# Designing a minibinder for an IrrE N-terminal-like domain protein

The target is an IrrE N-terminal-like domain-containing protein from Lapidilactobacillus concavus.

Target sequence: MDDNALTFILNYAFSINVGFTLTDELSPDSPSFSLPQSKRVFVNMNWQNKKELPFIAAHELGHVLNGDNTQKLLYYTTSATRIKIENEANKTGIDLLLKFCESADLMYDNYLTFMDDFGVPKTLTTLVKKRLTEWLLQNMD

Starting binder sequence: MEKVKEIAKKLWKERKSVAKKDGATKELIEIVKELIAALVLKYKGKDGKISKKAAKLITKAVEKFIEAEFDGGDVDDSFFDLN

Co-folded model of the target and the binder:
Amino acid sequence: MDDNALTFILNYAFSINVGFTLTDELSPDSPSFSLPQSKRVFVNMNWQNKKELPFIAAHELGHVLNGDNTQKLLYYTTSATRIKIENEANKTGIDLLLKFCESADLMYDNYLTFMDDFGVPKTLTTLVKKRLTEWLLQNMD
Amino acid sequence: MEKVKEIAKKLWKERKSVAKKDGATKELIEIVKELIAALVLKYKGKDGKISKKAAKLITKAVEKFIEAEFDGGDVDDSFFDLN
Repeated sequence: MDDNALTFILNYAFSINVGFTLTDELSPDSPSFSLPQSKRVFVNMNWQNKKELPFIAAHELGHVLNGDNTQKLLYYTTSATRIKIENEANKTGIDLLLKFCESADLMYDNYLTFMDDFGVPKTLTTLVKKRLTEWLLQNMD
Repeated sequence: MEKVKEIAKKLWKERKSVAKKDGATKELIEIVKELIAALVLKYKGKDGKISKKAAKLITKAVEKFIEAEFDGGDVDDSFFDLN
């Protein structure tokens, strides 16, 4: 697990007045979560696959940054809408990790290495390829 | 869902204090409502149901949250109504 990435996400959250709690009181199979309307993120530090924690934290902060409405999702949404909201949180989360890379002068030209270092699930490979390619093009000059 | 709400109400009443900051109490209630909704969404199975194990985990998470935050004020029965 990349502690520097997780610390960056924590500091970014604090800089925009988002509460960020690293808890060790949840079971290893309990998911991390966020309260976007209350501006809070809770990261389960006991998560069974600790390599995933940087992306998990970025993804949950993504829900807060995107302004998602948890109660509406619970009561009024379709599966298609939930998938779309999760995909947007994934995109925002990847972009936050790229912002960390900018701050740390880290250059990634290999999406597999990026995904391994930050714990991005393999199901997001296509999204990572797209975001990394656009990021590399924007930072060329 | 109803079982999780009943357990959360009971734990809240057991942890209640005498502090009477109306604004802080209302803010805490809204946060707990969102917390319960977020946890239910995370634990819902493909069939839309919450297991007994998941309900216990949600209840413990809510209890730990309330212990970490200020425990005050009175709440009515609708406080834990997510449906």

Every structure and outcome described here is a computed prediction, with nothing measured at the bench.

## Candidate 1

The binder takes K to R at position 42, Y to F at 43 and D to N at 81. In helix 2, K42 lies against target P31 and F33, hydrogen-bonds to the S32 backbone and forms a salt bridge with E60. Y43 meets target S30 and P31, while D81 has no lasting contact.

The combination is predicted to be harmful, with no reliable placement on the target. Arginine keeps the charge, but its broader tip may not fit where lysine does.

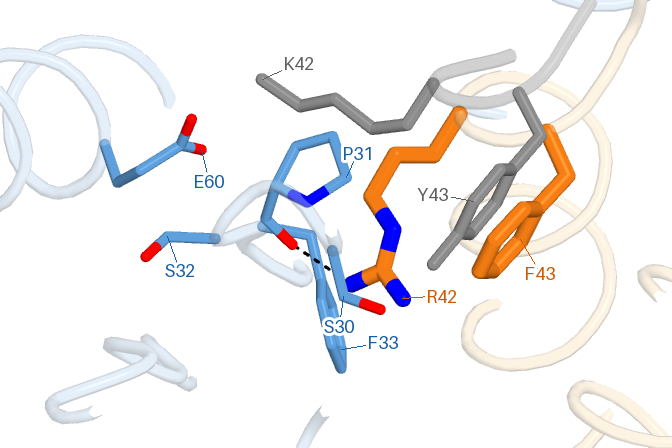
K to R at position 42 and Y to F at 43 near target S30, P31, F33 and E60, with old side chains gray, new ones orange and target residues blue. Each close-up shows one of several predicted models, with close polar atoms joined by dashes; a bond that most other predictions lack is treated as absent in the text.

## Candidate 2

Y to F at position 43 now comes alone, removing the hydroxyl that hydrogen-bonds to target S30 from a ring that rests on P31.

The substitution is predicted to be harmless, and the parent sequence stays. F43 still covers P31, and binder K5 picks up target Y75. The hydroxyl appears dispensable, which points to position 42 or 81 for the previous loss.

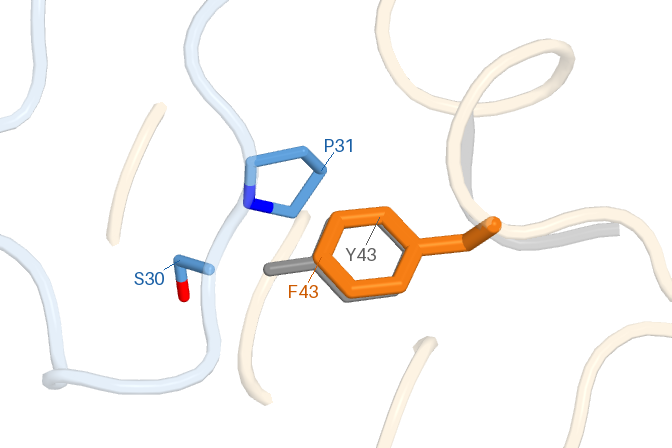
Y to F at position 43 beside target S30 and P31.

## Candidate 3

A to L at position 38 enlarges a helix 2 residue that only grazes target S34, L35 and T70.

This comes out behind in the prediction, and the binder finds no convincing pose. Alanine's light contact probably reflects a tight space, where leucine would hold the helix off the surface.

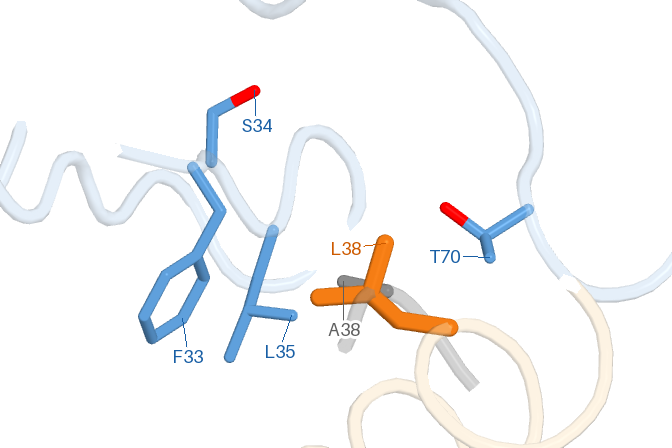
A to L at position 38 among target F33, S34, L35 and T70.

## Candidate 4

Here the substitutions are L to F at position 41, K to N at 42 and F to D at 65. Binder L41 sits against target T70, L73 and L74, K42 reaches E60, and F65 in helix 3 rests on target F42.

The set is predicted to be very harmful, leaving no dependable pose. Asparagine lacks lysine's reach and charge, aspartate is a poor partner for an aromatic ring, and phenylalanine may crowd position 41. Any of these could contribute.

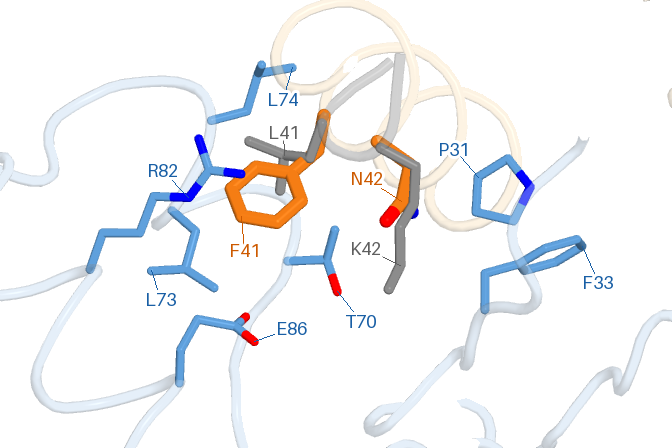
L to F at position 41 and K to N at 42, with target P31, F33, T70, L73 and L74.

## Candidate 5

E to D at position 34 shortens an acidic side chain in helix 2. The glutamate lies along target L35 and Q37 and hydrogen-bonds to the backbone of Q37 and S38, as well as to the S38 side chain.

The prediction puts this candidate behind, without a trustworthy pose. Since the charge is unchanged, reach is the likely problem: aspartate is one methylene shorter and may fall short of the loop.

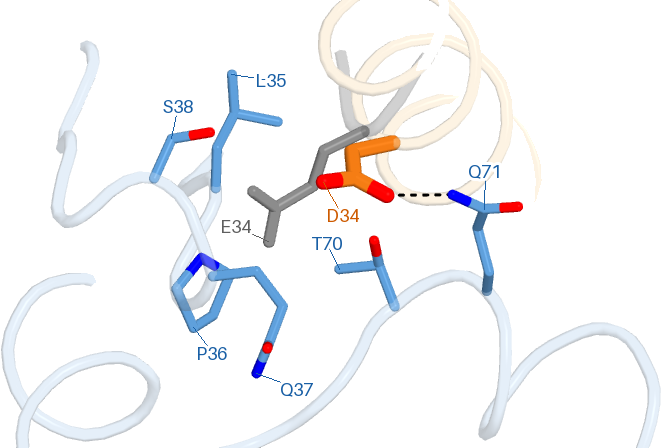
E to D at position 34 near target L35, Q37 and S38.

## Candidate 6

N to R at position 83 alters the binder's last residue, which has no regular partner on the target.

The candidate comes out level in the prediction and is not kept. R83 touches target S27, but a contact from a presumably mobile terminus seems to add little.

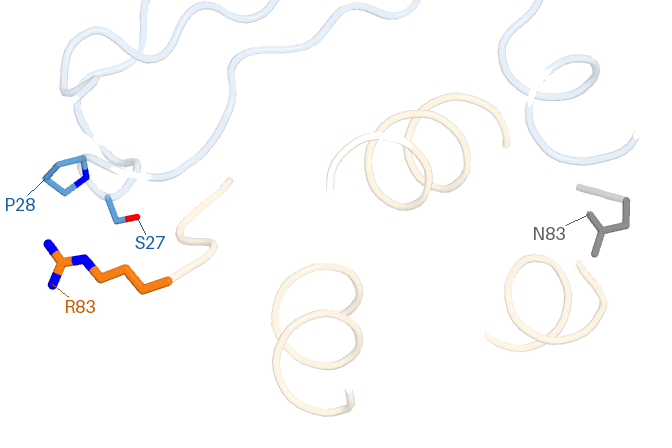
N to R at position 83 near target S27 and P28, with the old binder laid onto the new pose.

## Candidate 7

This candidate combines L to K at position 35, E to R at 69 and L to M at 82. Binder L35 nestles against target F33 and L35, E69 in helix 3 pairs with target R40, and L82 makes no consistent contact.

It falls far behind in the prediction, and no pose can be trusted. A charge on a hydrophobic patch and an arginine facing target R40 are both plausible causes, though their effects cannot be separated.

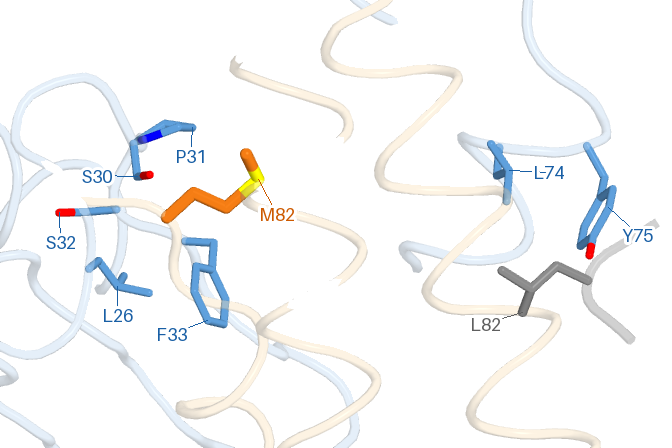
L to M at position 82, with the variant laid onto the earlier pose and target L26, P31, F33, L74 and Y75 drawn.

## Candidate 8

L to I at position 41 moves the branch point of the side chain that meets target T70, L73 and L74.

This is predicted to be harmless but no improvement, so leucine stays. I41 touches the same residues, suggesting that the helical patch accepts either aliphatic shape at this size.

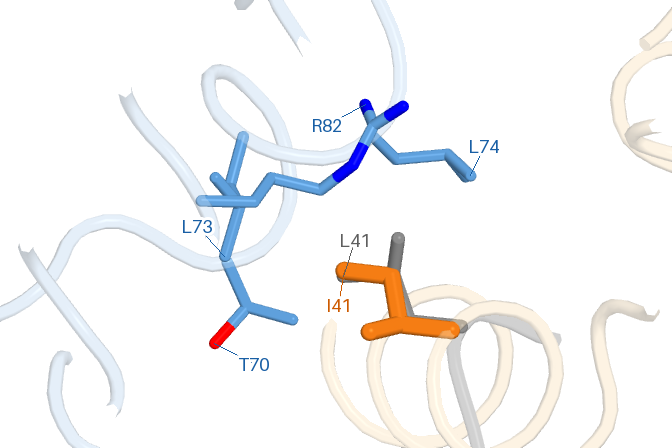
L to I at position 41 against target T70, L73 and L74.

## Candidate 9

The substitutions are A to Q at position 37, K to R at 64 and V to T at 75. Binder A37 contacts target T70 and Q71, K64 in helix 3 leans on E25, and V75 is a loop residue with no lasting contact.

Together they are predicted to be helpful, and this becomes the parent sequence. Binder Q37 lies against target Q71 and L74, R64 forms a salt bridge with E25, and T75 remains free of the target. The pose shifts, letting binder E34 touch and hydrogen-bond to T70. Binder F80 replaces F65 on target F42, and the E69 bridge to R40 is lost. Better engagement of the target helix may explain the gain, but no substitution is isolated.

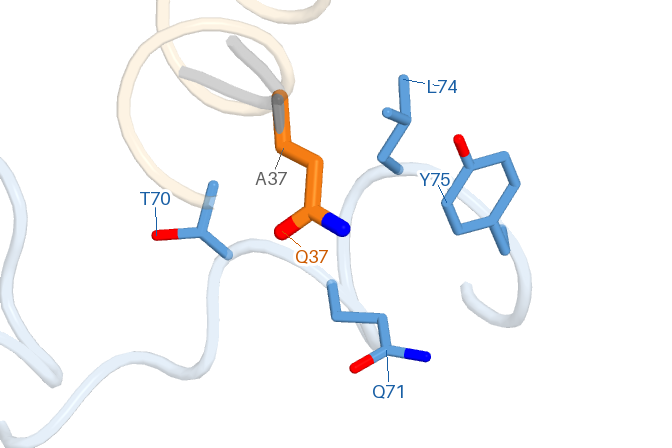
A to Q at position 37 beside target T70, Q71 and L74.

## Candidate 10

R to K at position 64 restores the original residue in place of the arginine paired with target E25.

The prediction is essentially unchanged, and the parent sequence keeps R64. K64 only brushes E25, while binder F65 retakes target F42 from F80 and E69 rejoins R40. Either the E25 bridge matters little or the restored contacts compensate; arginine does not seem necessary for the previous gain.

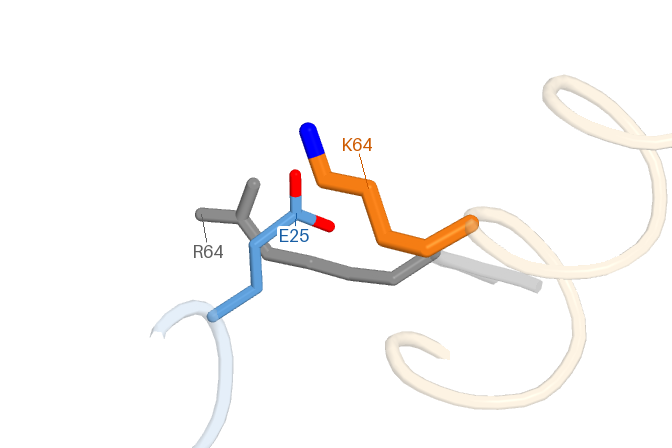
R to K at position 64 opposite target E25.

## Candidate 11

L to M at position 35 puts a longer, unbranched side chain where leucine meets target F33 and L35.

Methionine comes out ahead in the prediction and is carried forward. It keeps those contacts and extends to target F42, where binder F65 again replaces F80 as the pose shifts. Its flexible, hydrophobic chain probably fills this strand surface more completely.

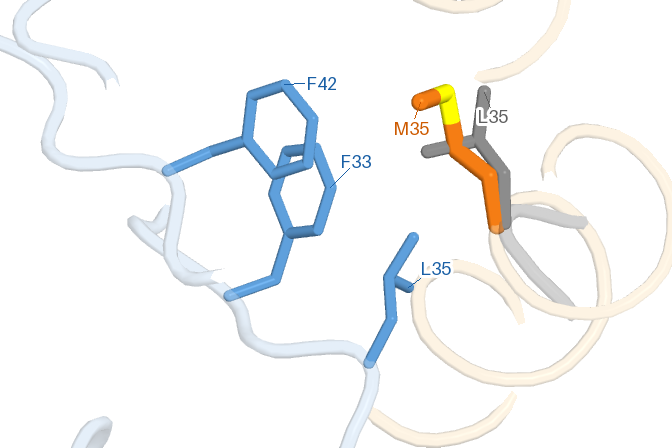
L to M at position 35 against target F33, L35 and F42.

## Candidate 12

K to Y at position 42 replaces the lysine that runs across target P31 and F33 to bond with the S32 backbone and E60.

On its own, this substitution is predicted to be harmful. Y42 retains only the P31 contact. An uncharged ring apparently cannot replace a slender chain whose ammonium tip satisfies both a backbone carbonyl and a carboxylate.

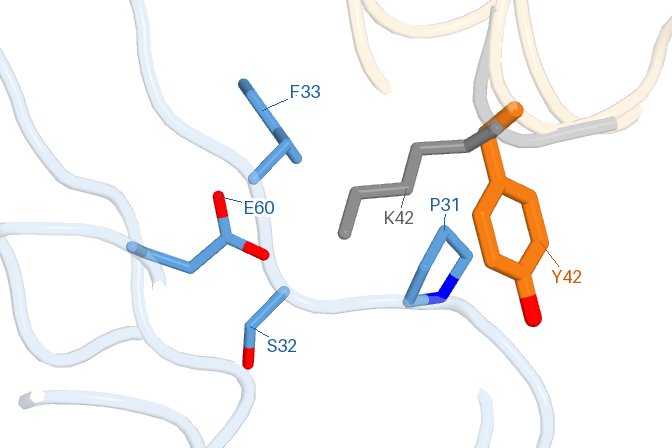
K to Y at position 42 near target P31, S32, F33 and E60.

## Candidate 13

Helix 2 receives I to R at position 31, Q to E at 37 and K to I at 42. Binder I31 rests against target R40, binder Q37 meets Q71 and L74, and K42 bridges to E60.

The prediction places this far behind, with no credible pose. Losing lysine fits the previous result, but a positive charge beside target R40 or a negative one against L74 could add to the damage.

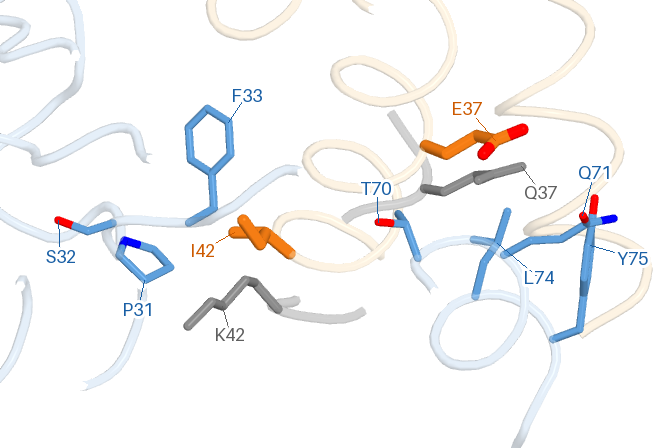
K to I at position 42 and Q to E at 37, with target P31, F33, Q71 and L74.

## Candidate 14

A to L at position 38 returns in the current parent sequence, where alanine still lightly touches target S34, L35 and T70.

This time it is predicted to be very harmful, again without a reliable pose. The intervening shifts have apparently opened no room, strengthening the case for a small residue here.

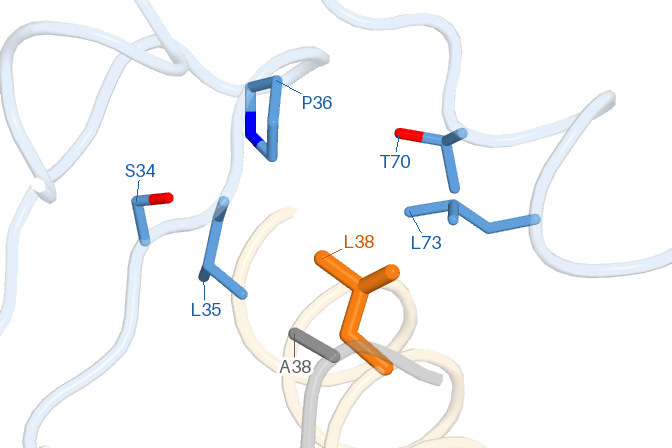
A to L at position 38 beside target S34, L35, T70 and L73.

## Candidate 15

The binder takes L to T at position 41, K to M at 42 and F to E at 65. L41 currently contacts target L73 and L74, K42 holds S32 and E60, and F65 covers target F42.

The candidate comes out far behind in the prediction and adopts a different pose. T41 meets target L26, and M42 lies against T23, L26, F33 and F42. E65 contacts target L35, P36 and Q37 and hydrogen-bonds to the Q37 and S38 backbone. These contacts probably reflect a poorer alternative fit after the original anchors are removed.

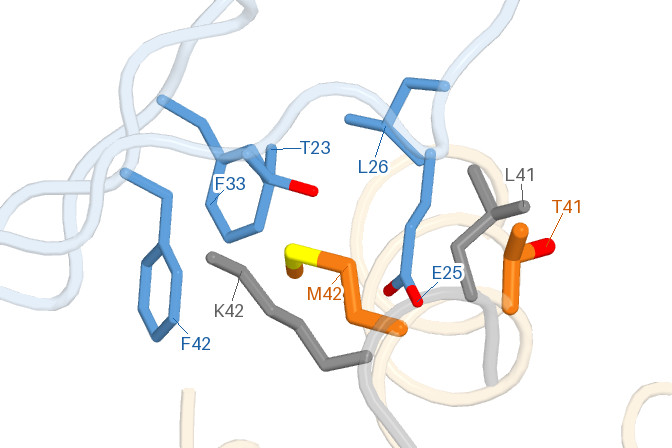
K to M at position 42 and L to T at 41 near target T23, L26, F33 and F42, with the old binder laid onto the new pose.

## Candidate 16

M to S at position 1 accompanies R to Q at 15. The terminal methionine touches target L74 and Y75, whereas R15 in helix 1 has no regular contact.

The pair is predicted to be helpful and enters the parent sequence. Neither new residue holds onto the target. Binder K5 now lies against Y75 and hydrogen-bonds to its backbone, while V40 loses L74. A smaller terminus may let helix 1 settle differently, but position 15 could also contribute.

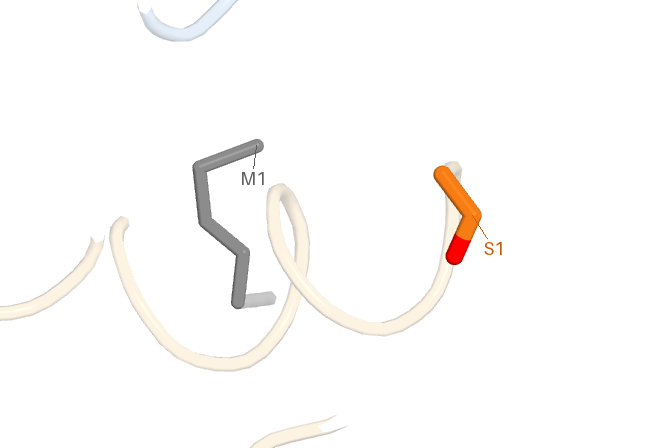
M to S at position 1, with the old binder laid onto the new pose and no target residue close enough to draw.

## Candidate 17

K to L at position 5 is paired with T to S at 25. Binder K5 contacts the side chain and backbone of target Y75, while T25 is a loop residue without a steady partner.

The prediction finds the pair neutral, so the parent sequence stands. L5 rests on target L74 and Y75, and S25 stays uninvolved. Added hydrophobic contact may roughly offset the lost hydrogen bond.

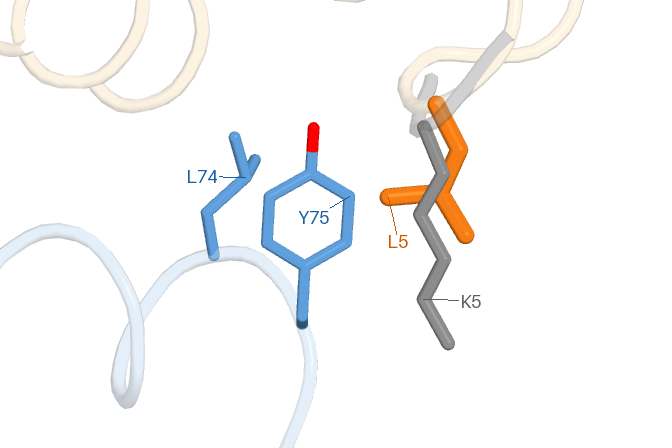
K to L at position 5 beside target L74 and Y75.

## Candidate 18

The substitutions are L to Y at position 39, K to R at 53 and R to M at 64. Binder L39 sits on target F33, K53 is just within reach of D29, and R64 lies against E25.

This combination is predicted to be very harmful. Yet Y39 contacts target P31 and F33, R53 forms a salt bridge with D29, and M64 touches T23 and E25. The contacts do not explain the loss, though crowding by tyrosine or the missing charge at 64 might.

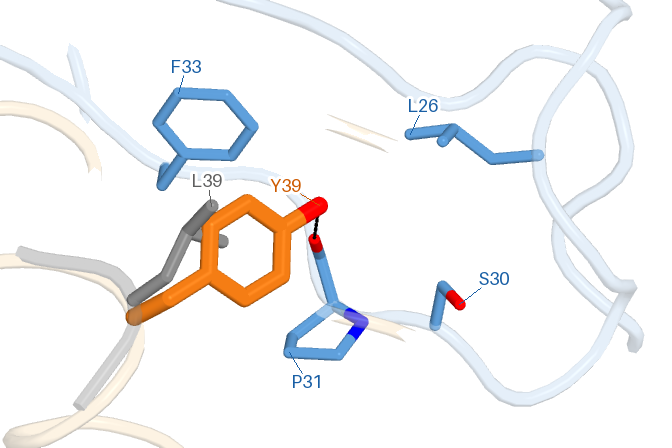
L to Y at position 39 near target L26, P31 and F33.

## Candidate 19

K to L at position 5 now comes with I to A at 7 and I to L at 29. K5 is again the residue bonded to target Y75; neither isoleucine, in helices 1 and 2 respectively, has a lasting target contact.

The candidate comes out ahead in the prediction, and all its substitutions are kept. L5 covers target L74 and Y75, while A7 and L29 make no steady contact. Since L5 brought no gain alongside S25, the other changes may help through the binder's own packing or helix formation, although the contacts cannot establish this.

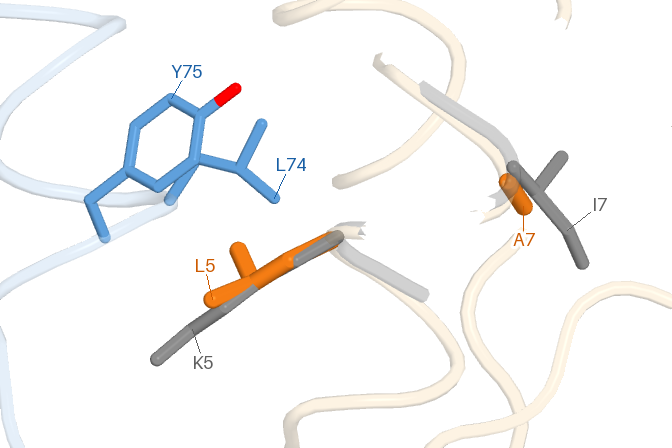
K to L at position 5 and I to A at 7, with target L74 and Y75.

## What the predictions favor

Candidate 19 is the best overall, far ahead of the starting binder in the prediction and with a confidently modelled interface. It carries the substitutions from candidates 9, 11, 16 and 19.

Final binder sequence: SEKVLEAAKKLWKEQKSVAKKDGATKELLEIVKEMIQALVLKYKGKDGKISKKAAKLITKAVERFIEAEFDGGDTDDSFFDLN

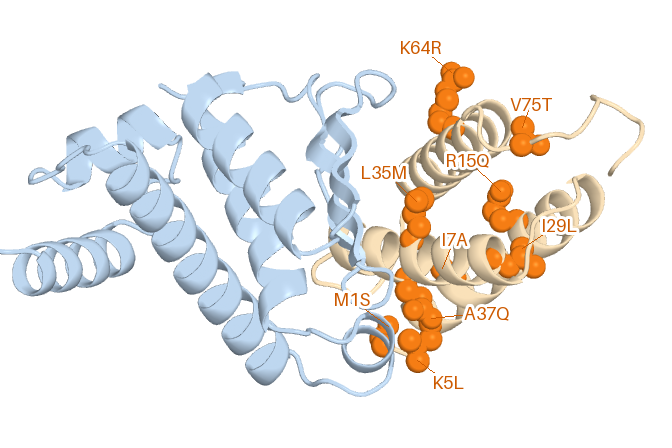
The final complex, with the target pale blue, the binder pale orange and side chains that differ from the start as orange spheres.

The predictions favor an interface carried by binder helix 2. Position 34 needs glutamate's reach to hydrogen-bond with target Q37, S38 and T70. Position 42 favors lysine, crossing P31 and F33 to reach the S32 backbone and E60. Between them, position 38 should stay small, and position 35 prefers methionine to leucine against target F33, L35 and F42.

Around this core, target L73 and L74 accept leucine or isoleucine at binder position 41, and target P31 accepts tyrosine or phenylalanine at 43. Binder V4, L5 and Q37 also cover L74, and L39 rests on F33. Binder I31, F65 and E69 meet target R40, with F65 also on F42, although their individual importance is untested.

The clearest things to avoid are a shorter acid at 34, bulk at 38 and loss of lysine at 42. Charges on the hydrophobic patches and positive residues facing target R40 also look unfavorable, though that evidence comes only from combined substitutions.